The starting design is an antibody Fv that sits on a glutamate-rich surface of a bacterial TerB family tellurite resistance protein. Its heavy chain (HC) makes most of the contact, with a little help from the light chain (LC).

Target sequence: MKTGIANKKIEKIIALVEKEGVLAESLVQELTELRELALKEEDPLLAKVTRLSFEYLTENEAYDVQALWEEDEEGGEFPLEIDDKENLLNLLNLMLKSDHKINREEIKDYRTALKEELY

Starting design: VH: QVQLQQSGPRLVRPSQTLSLTCAISGDSIGKGIKLYSWIRQSPSRGLEWLGRTLYRSGDFNDYAVSVKSRITVNPDTSRNQFTLQLNSVTPEDTALYYCARESYRPLRYTFYLDYWGQGTLVTVSS VL: QSALTQPASVSGSPGQSITISCTGTSSDIGYSDSVSWYQQHPDKAPKVLLYEVSKRPSGVSSRFSGSKSGNTASLTISGLQAEDQADYHCSSLDDNLRFVFGGGTKLTVL

Here is the predicted structure of the unmutated complex.
Amino acid sequence: MKTGIANKKIEKIIALVEKEGVLAESLVQELTELRELALKEEDPLLAKVTRLSFEYLTENEAYDVQALWEEDEEGGEFPLEIDDKENLLNLLNLMLKSDHKINREEIKDYRTALKEELY
Amino acid sequence: QVQLQQSGPRLVRPSQTLSLTCAISGDSIGKGIKLYSWIRQSPSRGLEWLGRTLYRSGDFNDYAVSVKSRITVNPDTSRNQFTLQLNSVTPEDTALYYCARESYRPLRYTFYLDYWGQGTLVTVSS
Amino acid sequence: QSALTQPASVSGSPGQSITISCTGTSSDIGYSDSVSWYQQHPDKAPKVLLYEVSKRPSGVSSRFSGSKSGNTASLTISGLQAEDQADYHCSSLDDNLRFVFGGGTKLTVL
Repeated sequence: MKTGIANKKIEKIIALVEKEGVLAESLVQELTELRELALKEEDPLLAKVTRLSFEYLTENEAYDVQALWEEDEEGGEFPLEIDDKENLLNLLNLMLKSDHKINREEIKDYRTALKEELY
Repeated sequence: QVQLQQSGPRLVRPSQTLSLTCAISGDSIGKGIKLYSWIRQSPSRGLEWLGRTLYRSGDFNDYAVSVKSRITVNPDTSRNQFTLQLNSVTPEDTALYYCARESYRPLRYTFYLDYWGQGTLVTVSS
Repeated sequence: QSALTQPASVSGSPGQSITISCTGTSSDIGYSDSVSWYQQHPDKAPKVLLYEVSKRPSGVSSRFSGSKSGNTASLTISGLQAEDQADYHCSSLDDNLRFVFGGGTKLTVL
């Protein structure tokens, strides 16, 4: 993200998820606070993906949304096999450098996949 | 297998626009990020990456600073190809031009150029 | 001027091992996992040999290995063969995910 305060919040959430996983009791509150920082930066993509993420966690008690895909040698496309902890950590790492165009495209993939699962 | 086939004129006059096309076969437009780029090679500059486009959208363009004011890279999903346009060329733009696919590694945030076109020697001369 | 520094040429005899260096900065080599190496025979397009510092694509001989220490990446070719005579290019990404290349190294097999 653009501000040092927002990036420190992301790093705190990363540490929380690394230690306690996606069912950490404070995780939904920490993500709610991160969304407020995304709104202050006027970044609607980050605000939306963060909201959809804590809604997904609340409803599913998991973070198994299939946002990432890989390609086999024959060109077939399959969901990346990833556990819930790695999946959420990947999104948080993308948000640390969310001004990179490639990272924004992956963040959009998370938003789309989360929206399809929730609605 | 992925194959990249280049086409375009080999002689361009100074101040004109260099235009090249790269036709893609053996690659599918699916859910993953698909990136395609142009690279050129000359004795004085070696390999020089020029820019890329995201195959999902023509609005995503990322260009080398040295050519940013003169370059356009566009995808054409209907023809499964992408193009290079380099405006206002000079003899310094004489080079062997390649198109390539960028293999993006999710989770690793790494890229490499896994498939290359055959190369097109473009001479800028009056 | 190339962003990454390679020796202009190296040479070796069949069966020997040789190492080609690629030196950059902390941002393009030191902290980067995106170091890649390309082999280019005369009048041919480059072909990827290594990616992510040391990984080999399917079909690339285990005689090709890669490593990184500090701001220098290295390509090592063991059991040198006549067909290894080619140009070798290192590459990485800058902070904006744009490719940067070394100046290339001409390998001569004696």

All structures and binding outcomes here come from a model, and none is measured. Numbering runs sequentially along each chain, and antibody residues are marked HC or LC.

HC Leu35, Phe60, Tyr104 and Phe111 gather around target Ile102, while HC Leu107 rests on a second nonpolar patch at target Leu80 and Ile82. HC Lys34, Arg56 and Arg101 form salt bridges with the target's acidic side chains.

## Mutant 1: HC Y109R

What happens when arginine replaces HC Tyr109?

Prediction: The substitution is neutral, and the starting design stays. The tyrosine only grazes target Leu94 and Asn103. Arginine lies against Leu94, hydrogen-bonds to Asn103 and forms a salt bridge with target Glu106, yet these added contacts bring no clear gain.

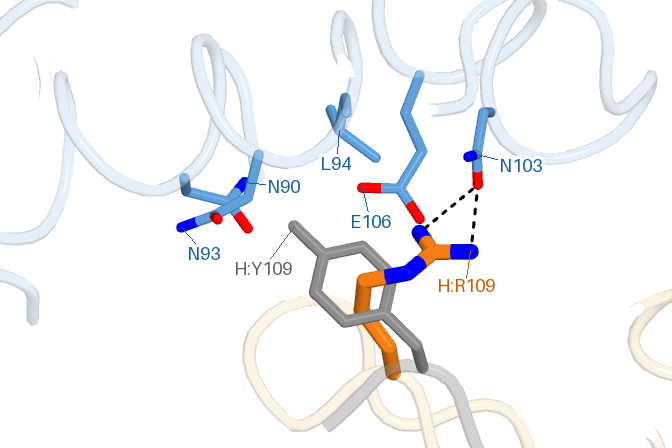
HC Y109R, with the old side chain in gray, the new one in orange, and target Asn90, Asn93, Leu94, Asn103 and Glu106 in blue. Each close-up shows one of several predicted models, with close polar atoms joined by dashes; only those that persist from model to model count as bonds in the text.

## Mutant 2: HC G32S

How does serine fare in place of HC Gly32?

Prediction: It scores far above the start and becomes the best design so far. Glycine hardly reaches target Trp69 and Glu77, whereas serine leans on the tryptophan and hydrogen-bonds to the glutamate through backbone and side chain. Elsewhere, HC Phe60 gains contact with target Glu105, and HC Asn61 and Asp62 with target Lys101, so the benefit may not be purely local.

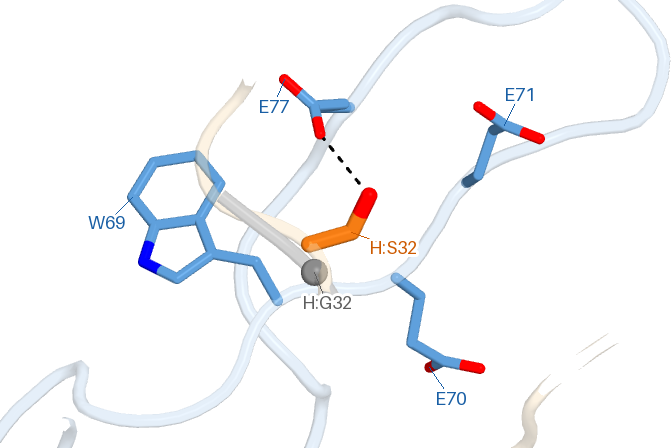
HC G32S beside target Trp69, Glu70, Glu71 and Glu77.

## Mutant 3: HC R52W/L107N

What comes of tryptophan at HC 52 and asparagine at HC 107?

Prediction: The pair is severely damaging and is dropped. Beforehand, HC Arg52 just brushes target Ile102, and HC Leu107 nestles against target Leu80, Ile82 and Asn90. The mutant cannot be placed reliably on the target. A bulky ring near Ile102 or a polar amide on the nonpolar patch could be responsible.

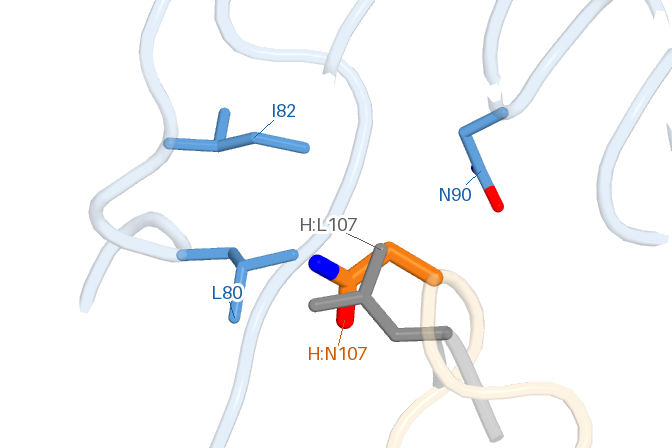
HC L107N with target Leu80, Ile82 and Asn90.

## Mutant 4: HC Y109R alongside Ser32

How does arginine at HC 109 do with HC Ser32 present?

Prediction: This time it scores far below the best design so far. Arginine trades the tyrosine's contact with target Leu94 for bonds to target Asn103 and Glu106. Meanwhile HC Lys31 and Ser32 slip off target Trp69, suggesting that one loop's new contacts can cost another loop its fit.

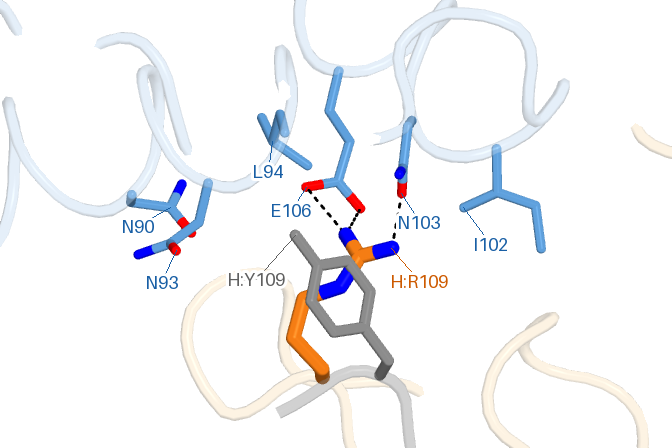
HC Y109R among target Leu94, Ile102, Asn103 and Glu106.

## Mutant 5: HC S32G/Y109Q/D114G

What if HC 32 returns to glycine, HC 109 becomes glutamine and HC 114 becomes glycine?

Prediction: The mutant is expected to be a stronger binder, and all three substitutions carry forward. HC Gln109 gives up target Leu94 to hydrogen-bond with target Asn103 and Glu106, natural partners for an amide. HC Gly32 keeps only the backbone bond to target Glu77. HC 114 has no stable contact either way, though shedding a negative charge may suit this acidic surface. No single substitution can claim the gain.

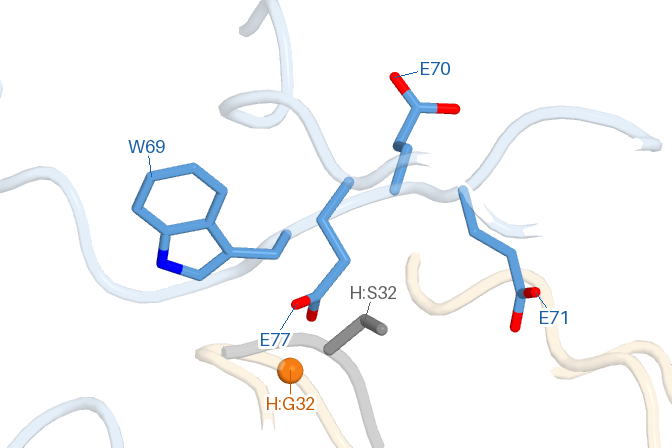
HC S32G near target Trp69, Glu70, Glu71 and Glu77.

## Mutant 6: HC K34N/L107M with LC D95A

How do asparagine at HC 34, methionine at HC 107 and alanine at LC 95 combine?

Prediction: They greatly destabilize the modelled complex and are set aside. Methionine covers the same patch as leucine, and the other substitutions remove only glancing contacts with target Glu77 and His100. The contacts do not explain so large a drop.

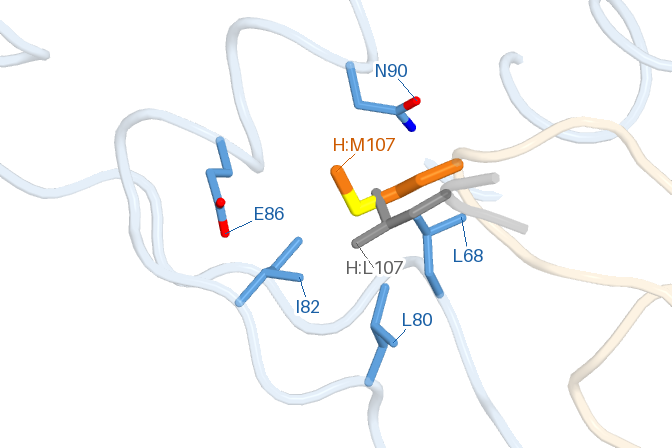
HC L107M with target Leu68, Leu80, Ile82, Glu86 and Asn90.

## Mutant 7: LC L93V

Does shortening LC Leu93 to valine matter?

Prediction: The substitution is beneficial and is kept. Neither side chain holds a contact with the target, so the effect is presumably indirect. Salt bridges appear from HC Lys34 to target Glu77 and from HC Asp62 to target Lys101. However, Glu77 also loses its backbone bonds with HC Lys31 and Gly32 and comes near the like-charged HC Asp27, leaving the cause unclear.

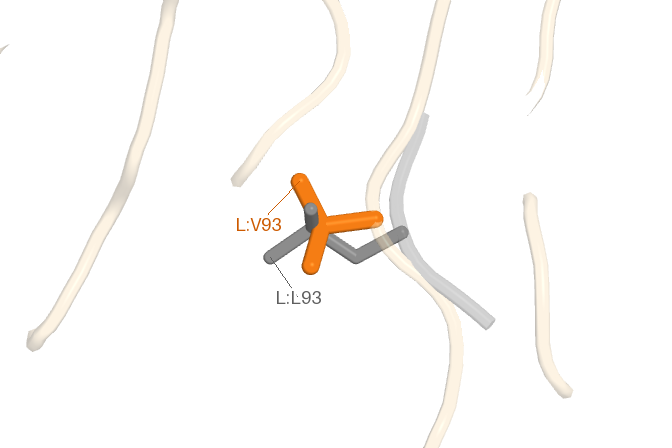
LC L93V, with the previous binder overlaid on the new pose and no target residue near enough to draw.

## Mutant 8: HC Q109R

How does arginine compare with glutamine at HC 109?

Prediction: Arginine is expected to give a weaker binder, so glutamine stays. The hydrogen bond to target Asn103 survives, and the one to target Glu106 becomes a salt bridge. The contacts show no obvious penalty, a reminder that pairing opposite charges need not beat a neutral hydrogen bond.

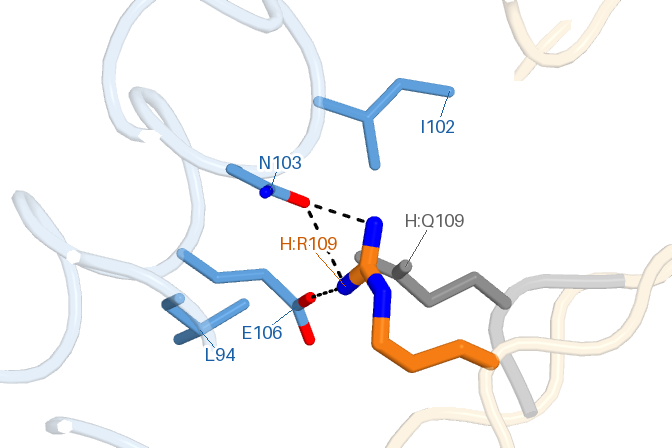
HC Q109R facing target Leu94, Ile102, Asn103 and Glu106.

## Mutant 9: HC Q109N

What about asparagine, the shorter amide, at HC 109?

Prediction: It is strongly deleterious, and glutamine again stays. Asparagine still bonds to target Glu106 but loses target Asn103, probably because it is one carbon too short to span them. HC Tyr115 also loses a hydrogen bond to the backbone of target Gly75.

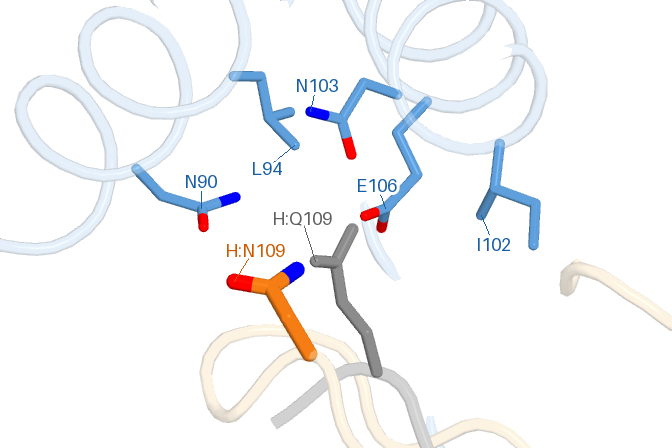
HC Q109N with target Asn90, Leu94, Ile102, Asn103 and Glu106.

## Mutant 10: HC R101T/L107G/Y115N

What follows from three smaller residues in the third HC loop?

Prediction: The mutant scores far below the best design so far. HC Thr101 loses arginine's salt bridge to target Glu71, and HC Gly107 leaves target Leu80 and Ile82 uncovered. HC Asn115 lacks tyrosine's hydrogen bonds to the backbone of target Glu73 and Gly75. Any of these losses could contribute.

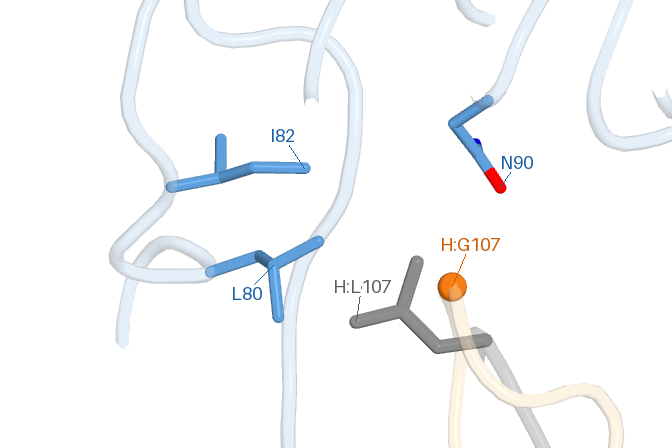
HC L107G beside target Leu80, Ile82 and Asn90.

## Mutant 11: HC R105K with LC L97Y

What do lysine at HC 105 and tyrosine at LC 97 do together?

Prediction: They stabilize the modelled complex, and both carry forward. LC Leu97 only skims target Ile102, while the broader tyrosine ring lies against both Ile102 and target His100. HC 105 makes no lasting contact before or after. The ring is the likelier contributor, but neither substitution is tested alone, and contacts also shift around target Glu77 and Lys101.

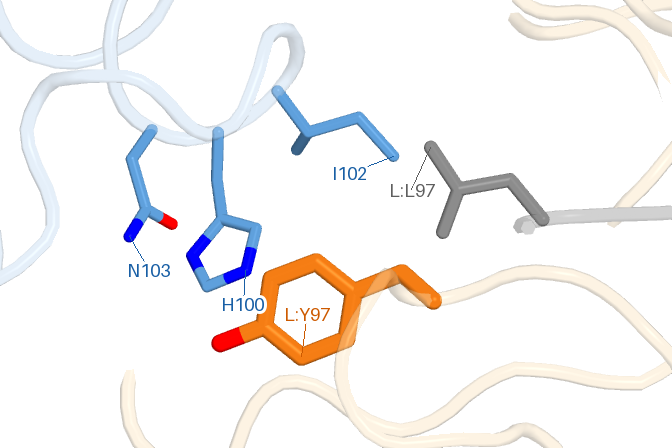
LC L97Y with target His100, Ile102 and Asn103.

## Mutant 12: HC G32D/Q109G

How does the design respond to aspartate at HC 32 and glycine at HC 109?

Prediction: A much weaker binder is expected, and the pair is discarded. HC Asp32 touches target Trp69, but it loses glycine's backbone bond and brings a negative charge close to target Glu71 and Glu77. HC Gly109 gives up the hydrogen bonds to target Asn103 and Glu106. Repulsion and lost bonding are both plausible causes.

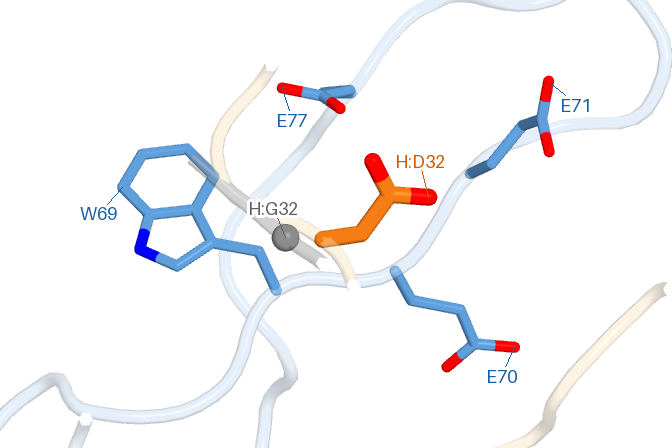
HC G32D among target Trp69, Glu70, Glu71 and Glu77.

## Mutant 13: HC R56K

What changes when lysine replaces HC Arg56?

Prediction: The swap is tolerated without a clear gain, so arginine remains. Arginine pairs with target Glu105 and Asp109, lysine with Asp109 alone. HC Gln109 also loses its bond to target Glu106, which suggests that some of these polar contacts are dispensable.

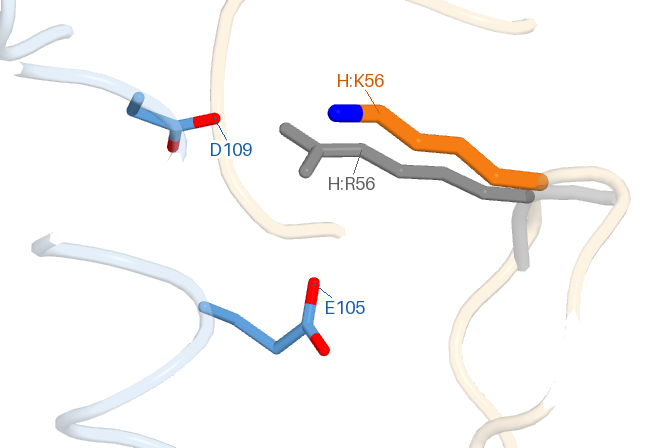
HC R56K opposite target Glu105 and Asp109.

## Mutant 14: HC Y104Q with LC Y51F/Y97F

What if three tyrosines become a glutamine and two phenylalanines?

Prediction: The combination is highly damaging and is not kept. HC Gln104 preserves the hydrogen bond to target Glu106 but loses the ring's packing against that residue and target Ile102. LC Phe97 retains tyrosine's contacts, while LC Phe51 loses a faint one with target Glu73. The missing HC ring is a reasonable suspect, although LC Ser58 and Asp95 also lose hydrogen bonds.

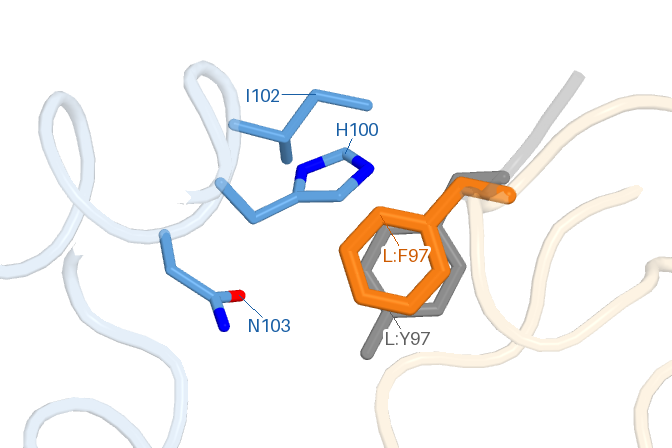
LC Y97F beside target His100, Ile102 and Asn103.

## Mutant 15: HC K31A/F60R/Y104D

How do alanine at HC 31, arginine at HC 60 and aspartate at HC 104 fare?

Prediction: They score far below the best design so far. No trustworthy pose emerges, so only the old contacts offer clues. HC Lys31 lies on target Trp69, and HC Phe60 and Tyr104 both touch target Ile102. Replacing those rings with charges probably disrupts the nonpolar cluster, and the aspartate may repel target Glu106.

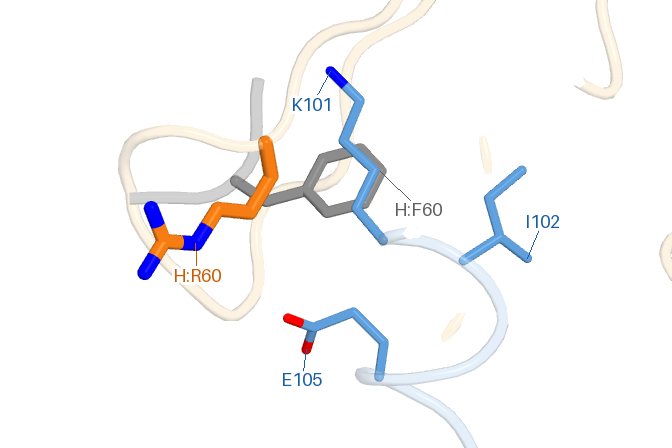
HC F60R with target Lys101, Ile102 and Glu105.

## What this target wants

The best design overall is mutant 11, which carries HC R105K/Y109Q/D114G and LC L93V/L97Y relative to the start. It scores far above the starting design, and its interface is predicted with confidence.

Final design: VH: QVQLQQSGPRLVRPSQTLSLTCAISGDSIGKGIKLYSWIRQSPSRGLEWLGRTLYRSGDFNDYAVSVKSRITVNPDTSRNQFTLQLNSVTPEDTALYYCARESYKPLRQTFYLGYWGQGTLVTVSS VL: QSALTQPASVSGSPGQSITISCTGTSSDIGYSDSVSWYQQHPDKAPKVLLYEVSKRPSGVSSRFSGSKSGNTASLTISGLQAEDQADYHCSSVDDNYRFVFGGGTKLTVL

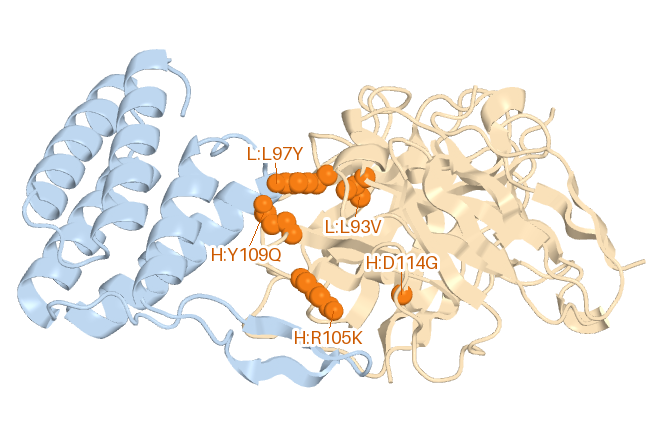
The final complex, with the target in pale blue, the binder in pale orange and side chains that differ from the start as orange spheres.

The predictions favor nonpolar cover for target Ile102, supplied by HC Leu35 and aromatic rings at HC 60, 104 and 111 and LC 97. They also favor leucine at HC 107 against target Leu80 and Ile82. At HC 109, glutamine reaches target Asn103 and Glu106 and scores above both arginine and asparagine.

Along the acidic surface, the preferred designs keep HC Arg101 opposite target Glu71, a positive side chain at HC 56 opposite target Asp109, and HC Tyr115 bonded to the target backbone. Near target Glu77, HC 32 is small and uncharged, with serine far ahead of glycine in the only isolated comparison.

The predictions argue against an acid at HC 32, charges in the aromatic cluster, and a tiny or polar residue at HC 107, though each of these warnings rests on substitutions made in combination.